Fitting a two-helix minibinder to a bacterial DUF1732 protein

A helical surface rich in leucine and phenylalanine, with charged and polar groups scattered along it, poses two problems at once. A binder has to cover the oily side chains closely enough to displace water, and it has to avoid burying polar groups without a partner. The site considered here, on a bacterial DUF1732 domain-containing protein, was such a surface.

The target sequence: MGRTLQTTNQIIINEQTAFGGFRRALRREDQRHFDTLFASARKHTAAISQANHALPFESILLAMLVEQAREIEALKDKLDG

The starting design, a 64-residue minibinder: MPPNSPNSPAGRRRRSVRRIIRARLAIGRVILGYIAASEHPGSPTLKAIARLVRAQMREARKLL

Computed backbone of the complex, before any changes:
């Protein structure tokens, strides 16, 4: 049986689903943050696709980190004026 | 209206930005928990990512 090629979006969904127990244990507010994190990772599917054959969990985390950095820089700009 | 008033346009902008910063700090904590719940949280890559998340959270706290 050959392996079926999965899209990067499906890989991210599978990872999110696999952590359903972790999500369920979070406080309600943090459950929404968990969902937001995976939505932000999907903004970087091209980057995750480039790396996914090696370390898909780590690639998803790096995409989340890139989105956090973007948001923090945007906030600095708003405070500067 | 005084420019430093909490209800001035600048005051409302600062309150809005701080609320978003606090949300980003909460998101950072969820990322760290997600790494800790992973299968190999002590791997060199995950340790490096956790370090970067903590550094980002320190930078975000400076904006409060």
């Amino acid at each position: 049986m050959g392996r079926t090629l999965q899209t990067t979006n499906q890989i991210i969904i599978n990872e999110q689903t696999a952590f359903g127990g972790f999500r369920r244990a979070l406080r309600r507010e943090d459950q929404r943050h968990f969902d937001t994190l995976f939505a932000s990772a999907r903004k970087h599917t091209a980057a995750i696709s480039q790396a996914n054959h090696a370390l898909p969990f780590e690639s998803i985390l790096l995409a989340m980190l890139v989105e956090q950095a973007r948001e923090i820089e945007a906030l600095k700009d708003k405070l500067d004026g | 209206m005084p420019p430093n008033s909490p209800n001035s346009p600048a005051g409302r902008r600062r309150r809005s930005v701080r609320r978003i910063i606090r949300a980003r700090l909460a998101i950072g904590r969820v990322i760290l928990g997600y790494i800790a719940a992973s299968e190999h949280p002590g791997s060199p890559t995950l340790k490096a990512i956790a370090r970067l998340v903590r550094a980002q959270m320190r930078e975000a706290r400076k904006l409060l």

Every structure below was predicted, and every effect came from a model's rating of the interface, with nothing measured. Each round made one change to the running best, initially the starting design, and only improvements were carried forward.

Round 1 put histidine in place of the binder's Tyr34. From the first helix, the tyrosine hydrogen bonded to target Glu15 and lay among Phe19, Phe22, Phe38, Phe57, Leu61 and Met64. The variant was predicted to bind worse. It had no reliable docked arrangement to inspect, but a small, polar ring plausibly made a poor match for so oily a pocket.

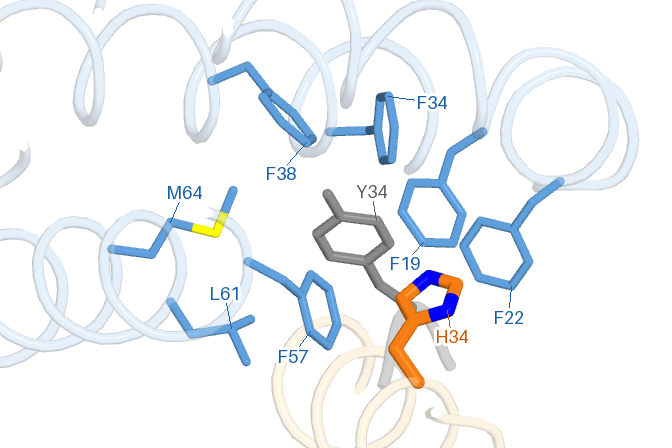
Histidine (orange) in place of binder Tyr34 (gray), with target residues in blue, including Phe19, Phe22, Phe38 and Met64. Here and below, any dashes link polar atoms that lie close in one sampled model; a bond that most other predictions lack is treated as absent in the text.

Round 2 tried aspartate in place of Ser38, a binder loop residue resting against target Phe57. The modelled interaction got weaker, and the binder's placement became uncertain. One possible reason was the cost of stripping water from a charged group beside a nonpolar ring.

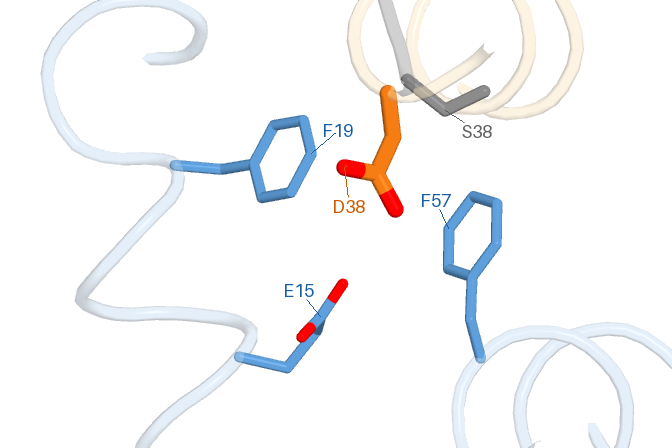
Aspartate in place of binder Ser38, with target Glu15, Phe19 and Phe57.

In round 3, glutamine went in place of Leu63, which sat at the end of the binder's second helix against target Lys76 and Leu79. The predicted effect was strongly negative. No trustworthy complex emerged, so the explanation remained an inference: leucine may have pinned down this end of the helix through nonpolar contact that an amide could not supply.

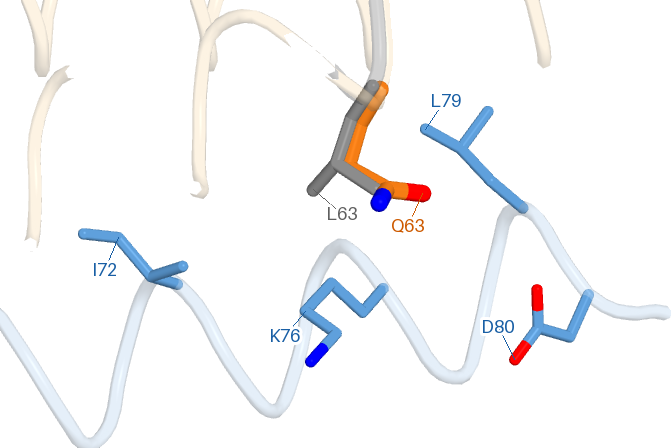
Glutamine in place of binder Leu63, with target Ile72, Lys76, Leu79 and Asp80.

Round 4 put leucine in place of Ala23, on the binder's first helix, where it only grazed target His33. Predicted binding stayed about the same. The leucine did settle against the histidine, but the extra contact apparently added little, and alanine stayed.

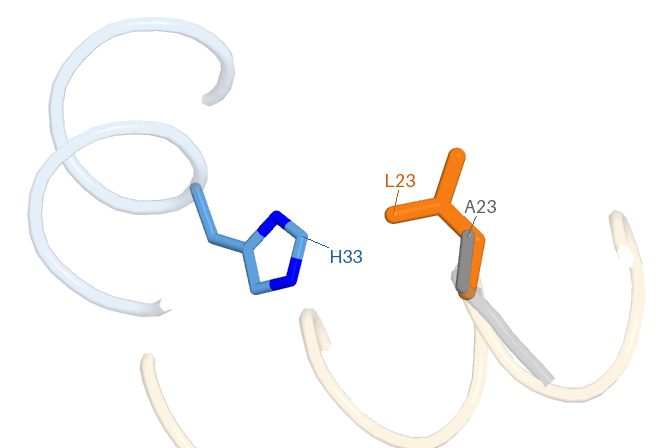
Leucine in place of binder Ala23, with target His33.

Round 5 tested asparagine in place of the binder's Arg24. The arginine hydrogen bonded to target Gln68 through both backbone and side chain, and leaned on Glu71. This design was predicted to bind worse. Asparagine kept a hydrogen bond to Gln68 but lost the backbone bond and the Glu71 contact. Those losses seemingly outweighed a new salt bridge between binder Glu59 and target Lys76.

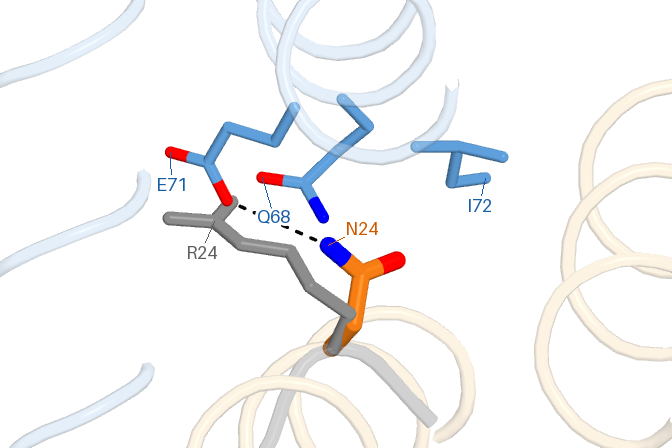
Asparagine in place of binder Arg24, with target Gln68, Glu71 and Ile72.

Round 6 brought leucine in place of Ala26, another binder residue just within reach of target His33. The effect on predicted binding was negative. The model could not place this variant with confidence, which left no contacts to explain the result.

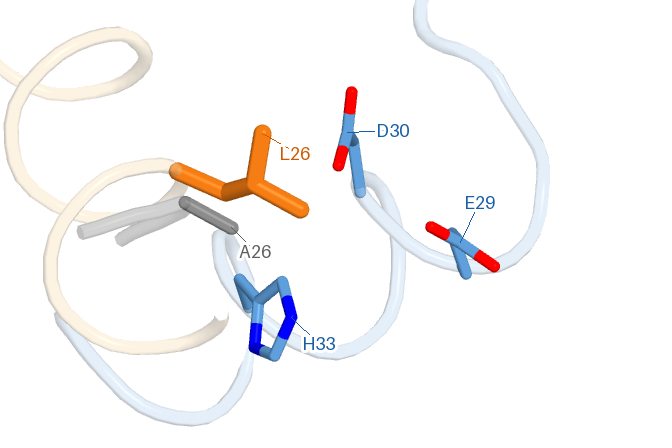
Leucine in place of binder Ala26, with target Glu29, Asp30 and His33.

Round 7 put methionine in place of the binder's Tyr34, the residue that lay in the target's phenylalanine cluster and hydrogen bonded to Glu15. The modelled interaction got much stronger, and this design became the running best. Methionine kept target Phe19, Phe22, Phe38 and Met64 as neighbours and reached the target's Phe34, while giving up Glu15, Phe57 and Leu61. A flexible, nonpolar chain could probably follow the pocket's shape better than the rigid, more polar side chains of tyrosine and histidine. The hydrogen bond was evidently dispensable.

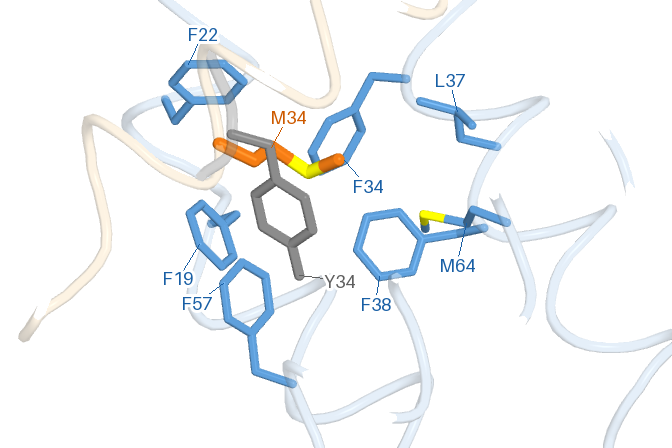
Methionine in place of binder Tyr34, with target residues including Phe19, Phe22, Phe34, Phe38 and Met64.

With Met34 carried forward, round 8 tried arginine in place of Thr45, which touched target Glu58 from the binder's second helix. The predicted effect was neutral. Arginine lay against target Leu55 and Glu58 but formed no salt bridge, a reminder that neighbouring opposite charges do not always pair.

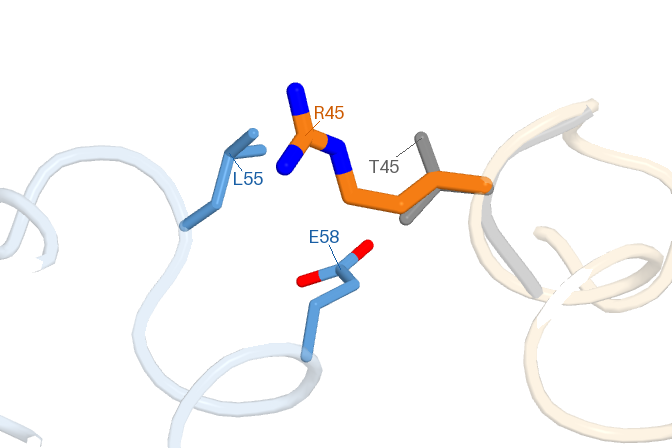
Arginine in place of binder Thr45, with target Leu55 and Glu58.

Round 9 put alanine in place of the binder's Arg15, which had no lasting contact with the target. The modelled interaction was essentially unchanged. Alanine made no steady contact either, consistent with a position outside the interface.

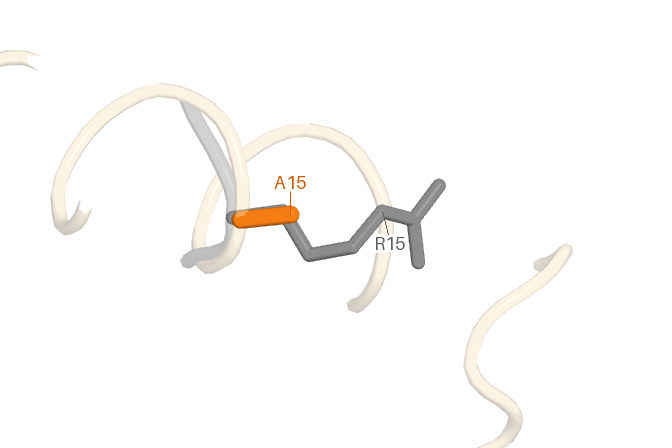
Alanine in place of binder Arg15, with no target residue near enough to be drawn.

In round 10, leucine went in place of binder Ile20, a neighbour of target Leu75. The variant was predicted to bind about as well as the running best. Leucine held the same contact, while binder Ile21 met target Leu75 and binder Arg24 met target Ile72. The two isomers seemed interchangeable here.

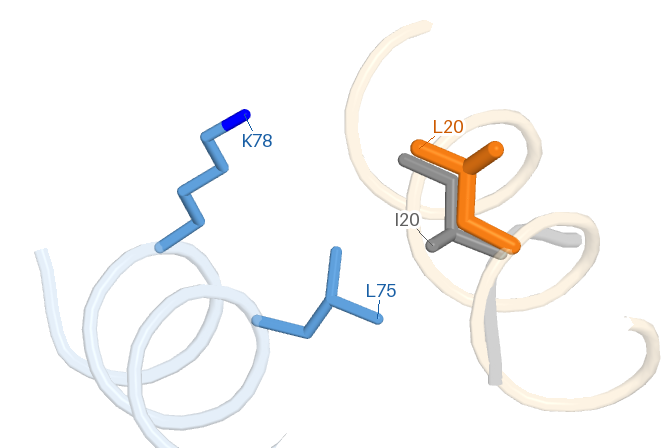
Leucine in place of binder Ile20, with target Leu75 and Lys78.

Round 11 tested lysine in place of Gly28, where the binder's first helix brushed target Gln68. The modelled interaction got much weaker. Lysine itself hardly touched Gln68, but binder Arg24 lost its backbone hydrogen bond to that residue, binder Ile27 lost contact with it, and binder Ala60 came away from target Ile72. Although Arg24 gained a salt bridge to target Glu71, the long side chain probably disturbed how the helices sat together.

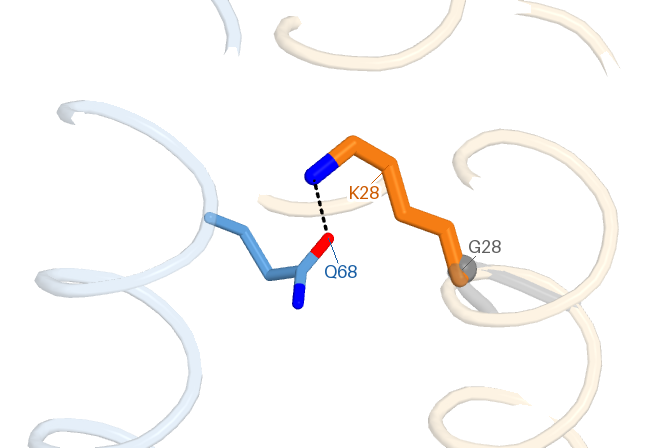
Lysine in place of binder Gly28, with target Gln68.

Round 12 put aspartate in place of the same binder Gly28, with its glancing contact to target Gln68. The predicted effect was negative. Aspartate barely reached Gln68, and both the Arg24 backbone bond and the Ile27 contact to it vanished again, while binder Ile49 left target Glu58. Gains including the Arg24 salt bridge and a hydrogen bond from binder Ser43 to target Glu58 did not compensate. Since opposite charges caused similar disruption, glycine's small size was likely what mattered.

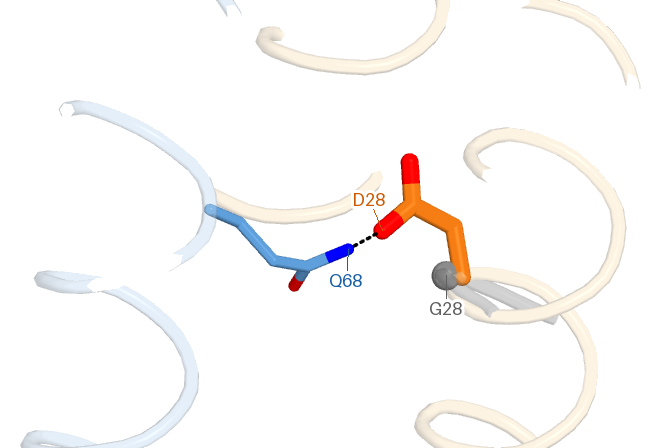
Aspartate in place of binder Gly28, with target Gln68.

Round 13 tried threonine in place of Val53, which rested on target Leu65 from the binder's second helix. Predicted binding hardly moved. Threonine, with nearly the same shape, preserved that contact, which may explain the tolerance. Binder Gln56 also met Leu65, and binder Glu59 touched target Ile72 while approaching the like charge of target Glu73.

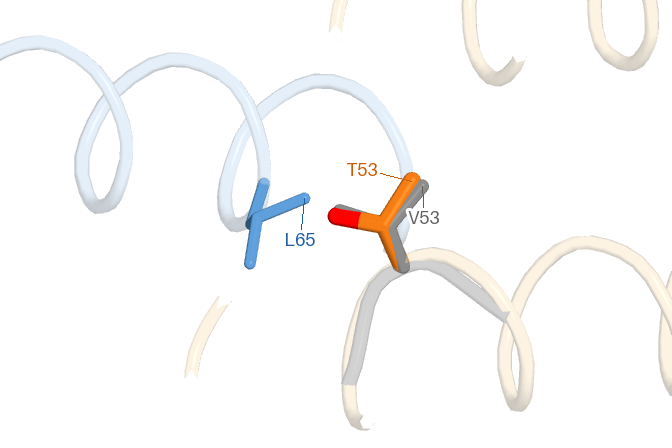
Threonine in place of binder Val53, with target Leu65.

Round 14 put glutamate in place of binder Ala26, which in the running best skimmed target Asp30 and His33. There was no appreciable predicted effect. Glutamate hydrogen bonded to His33 but sat near the target's negative Glu29 and Asp30, so attraction and repulsion may have cancelled. This polar patch perhaps suited it better than leucine, though leucine had been tested before Met34 was present.

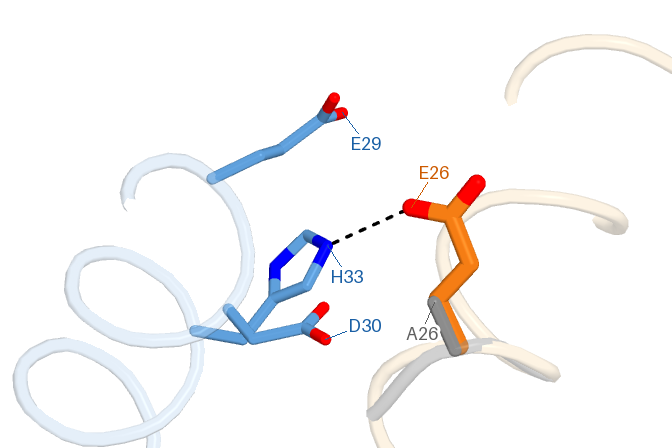
Glutamate in place of binder Ala26, with target Glu29, Asp30 and His33.

In round 15, asparagine went in place of binder Leu46, which lay against target Phe57 and Glu58. The modelled interaction kept about the same strength. Asparagine lost Phe57 but stayed against Glu58 and hydrogen bonded to it, apparently an even trade of nonpolar contact for polar.

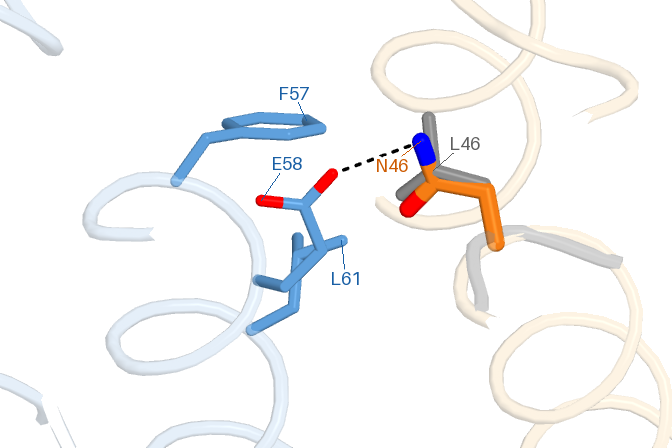
Asparagine in place of binder Leu46, with target Phe57, Glu58 and Leu61.

Round 16 tested isoleucine in place of binder Leu52, another partner of target Leu65. This variant was predicted to bind neither better nor worse. Isoleucine seemed to cover Leu65 equally well. Elsewhere, binder Ile27 lost its contact with target Gln68 at no evident cost.

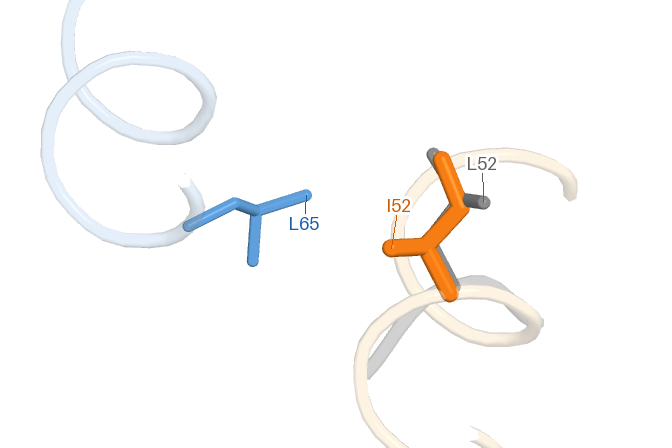
Isoleucine in place of binder Leu52, with target Leu65.

Round 17 put tryptophan in place of Ser38, the binder loop residue beside target Phe57. The design was predicted to bind worse. Tryptophan touched target Phe19 as well as Phe57, and binder Ile27 again parted from target Gln68, so the contacts offered no clear explanation. Taken with the aspartate result, this suggested that the loop preferred a small, uncharged residue.

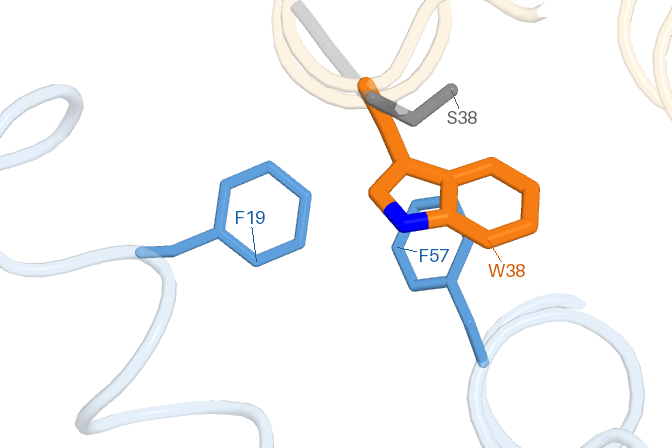
Tryptophan in place of binder Ser38, with target Phe19 and Phe57.

Round 18 tried alanine in place of Ile27, which reached from the binder's first helix to target His33, Leu37 and Gln68. The predicted effect was positive, and Ala27 joined Met34 in the running best. Alanine touched only Leu37, but its neighbours gained: binder Ala26 settled against target His33, binder Ile31 reached target Met64, and Arg24 formed its salt bridge with target Glu71. Removing bulk probably let the whole stretch of helix sit more snugly.

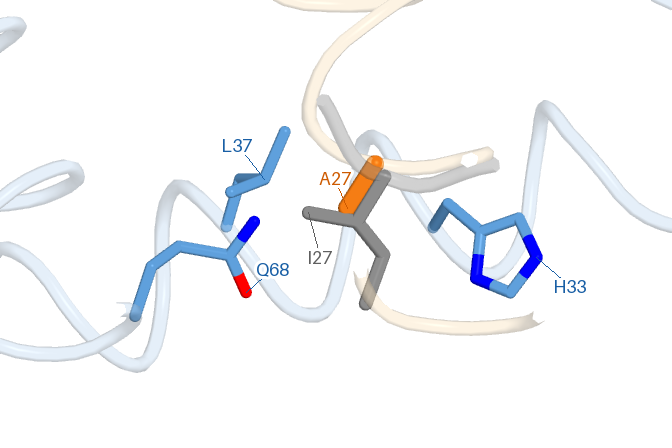
Alanine in place of binder Ile27, with target His33, Leu37 and Gln68.

Round 19 put glycine in place of binder Ile20, which still lay against target Leu75. The modelled interaction stayed much as it was, and isoleucine was retained. Glycine scarcely reached Leu75, suggesting that this contact contributed little, in keeping with the neutral result for leucine.

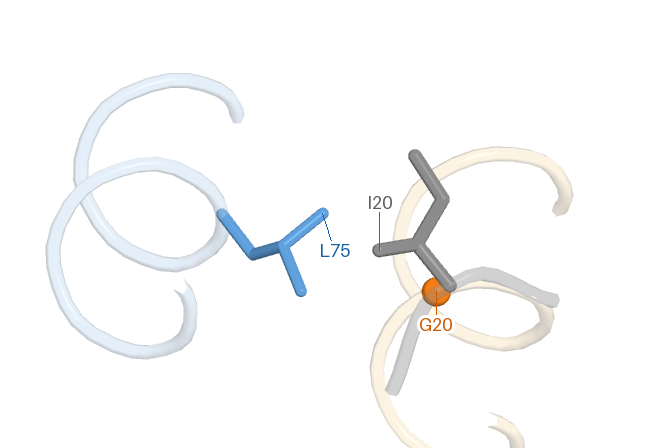
Glycine in place of binder Ile20, with target Leu75.

The best design overall came from round 18, with methionine in place of Tyr34 and alanine in place of Ile27. It was predicted to bind far better than the starting design, and its interface was modelled with confidence.

Its sequence: MPPNSPNSPAGRRRRSVRRIIRARLAAGRVILGMIAASEHPGSPTLKAIARLVRAQMREARKLL

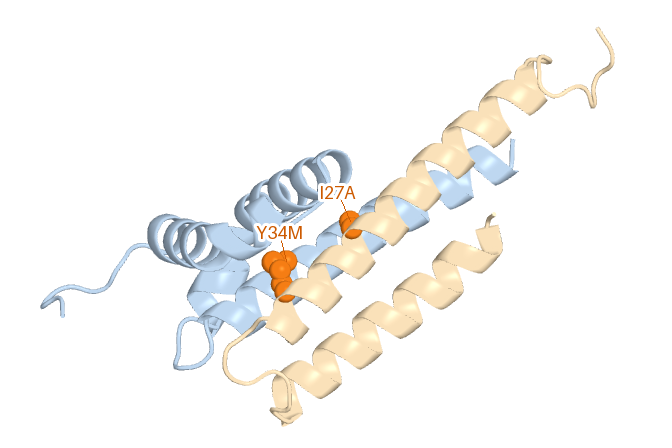
The whole final complex, with the target in pale blue, the binder in pale orange and the changed side chains, Ala27 and Met34, as orange spheres.

For this target, the predictions favored nonpolar side chains at two separate spots. At binder position 34, flexible methionine suited the target's phenylalanine pocket better than tyrosine or histidine. At position 63, leucine against target Lys76 and Leu79 did far better than glutamine. Binder Val30, Ile31, Ile35 and Ile49 covered further oily surface, including target Leu37 and Leu61, though they were never varied.

Around target Gln68, the predictions favored a close fit: arginine at binder position 24 with its backbone hydrogen bond intact, alanine at 27 and glycine at 28. The arginine's salt bridge to target Glu71 was not enough alone, since it also appeared in variants predicted to bind worse. Binder positions 15, 20, 23, 45, 46, 52 and 53 tolerated the changes tried without benefiting from them.

The predictions argued against charged side chains at binder position 28, aspartate or tryptophan at 38, leucine at 26 and shortening Arg24 to asparagine. None of the changes that enlarged a side chain improved predicted binding, and the favored design instead used slimmer residues that appeared to let the helix settle against the target.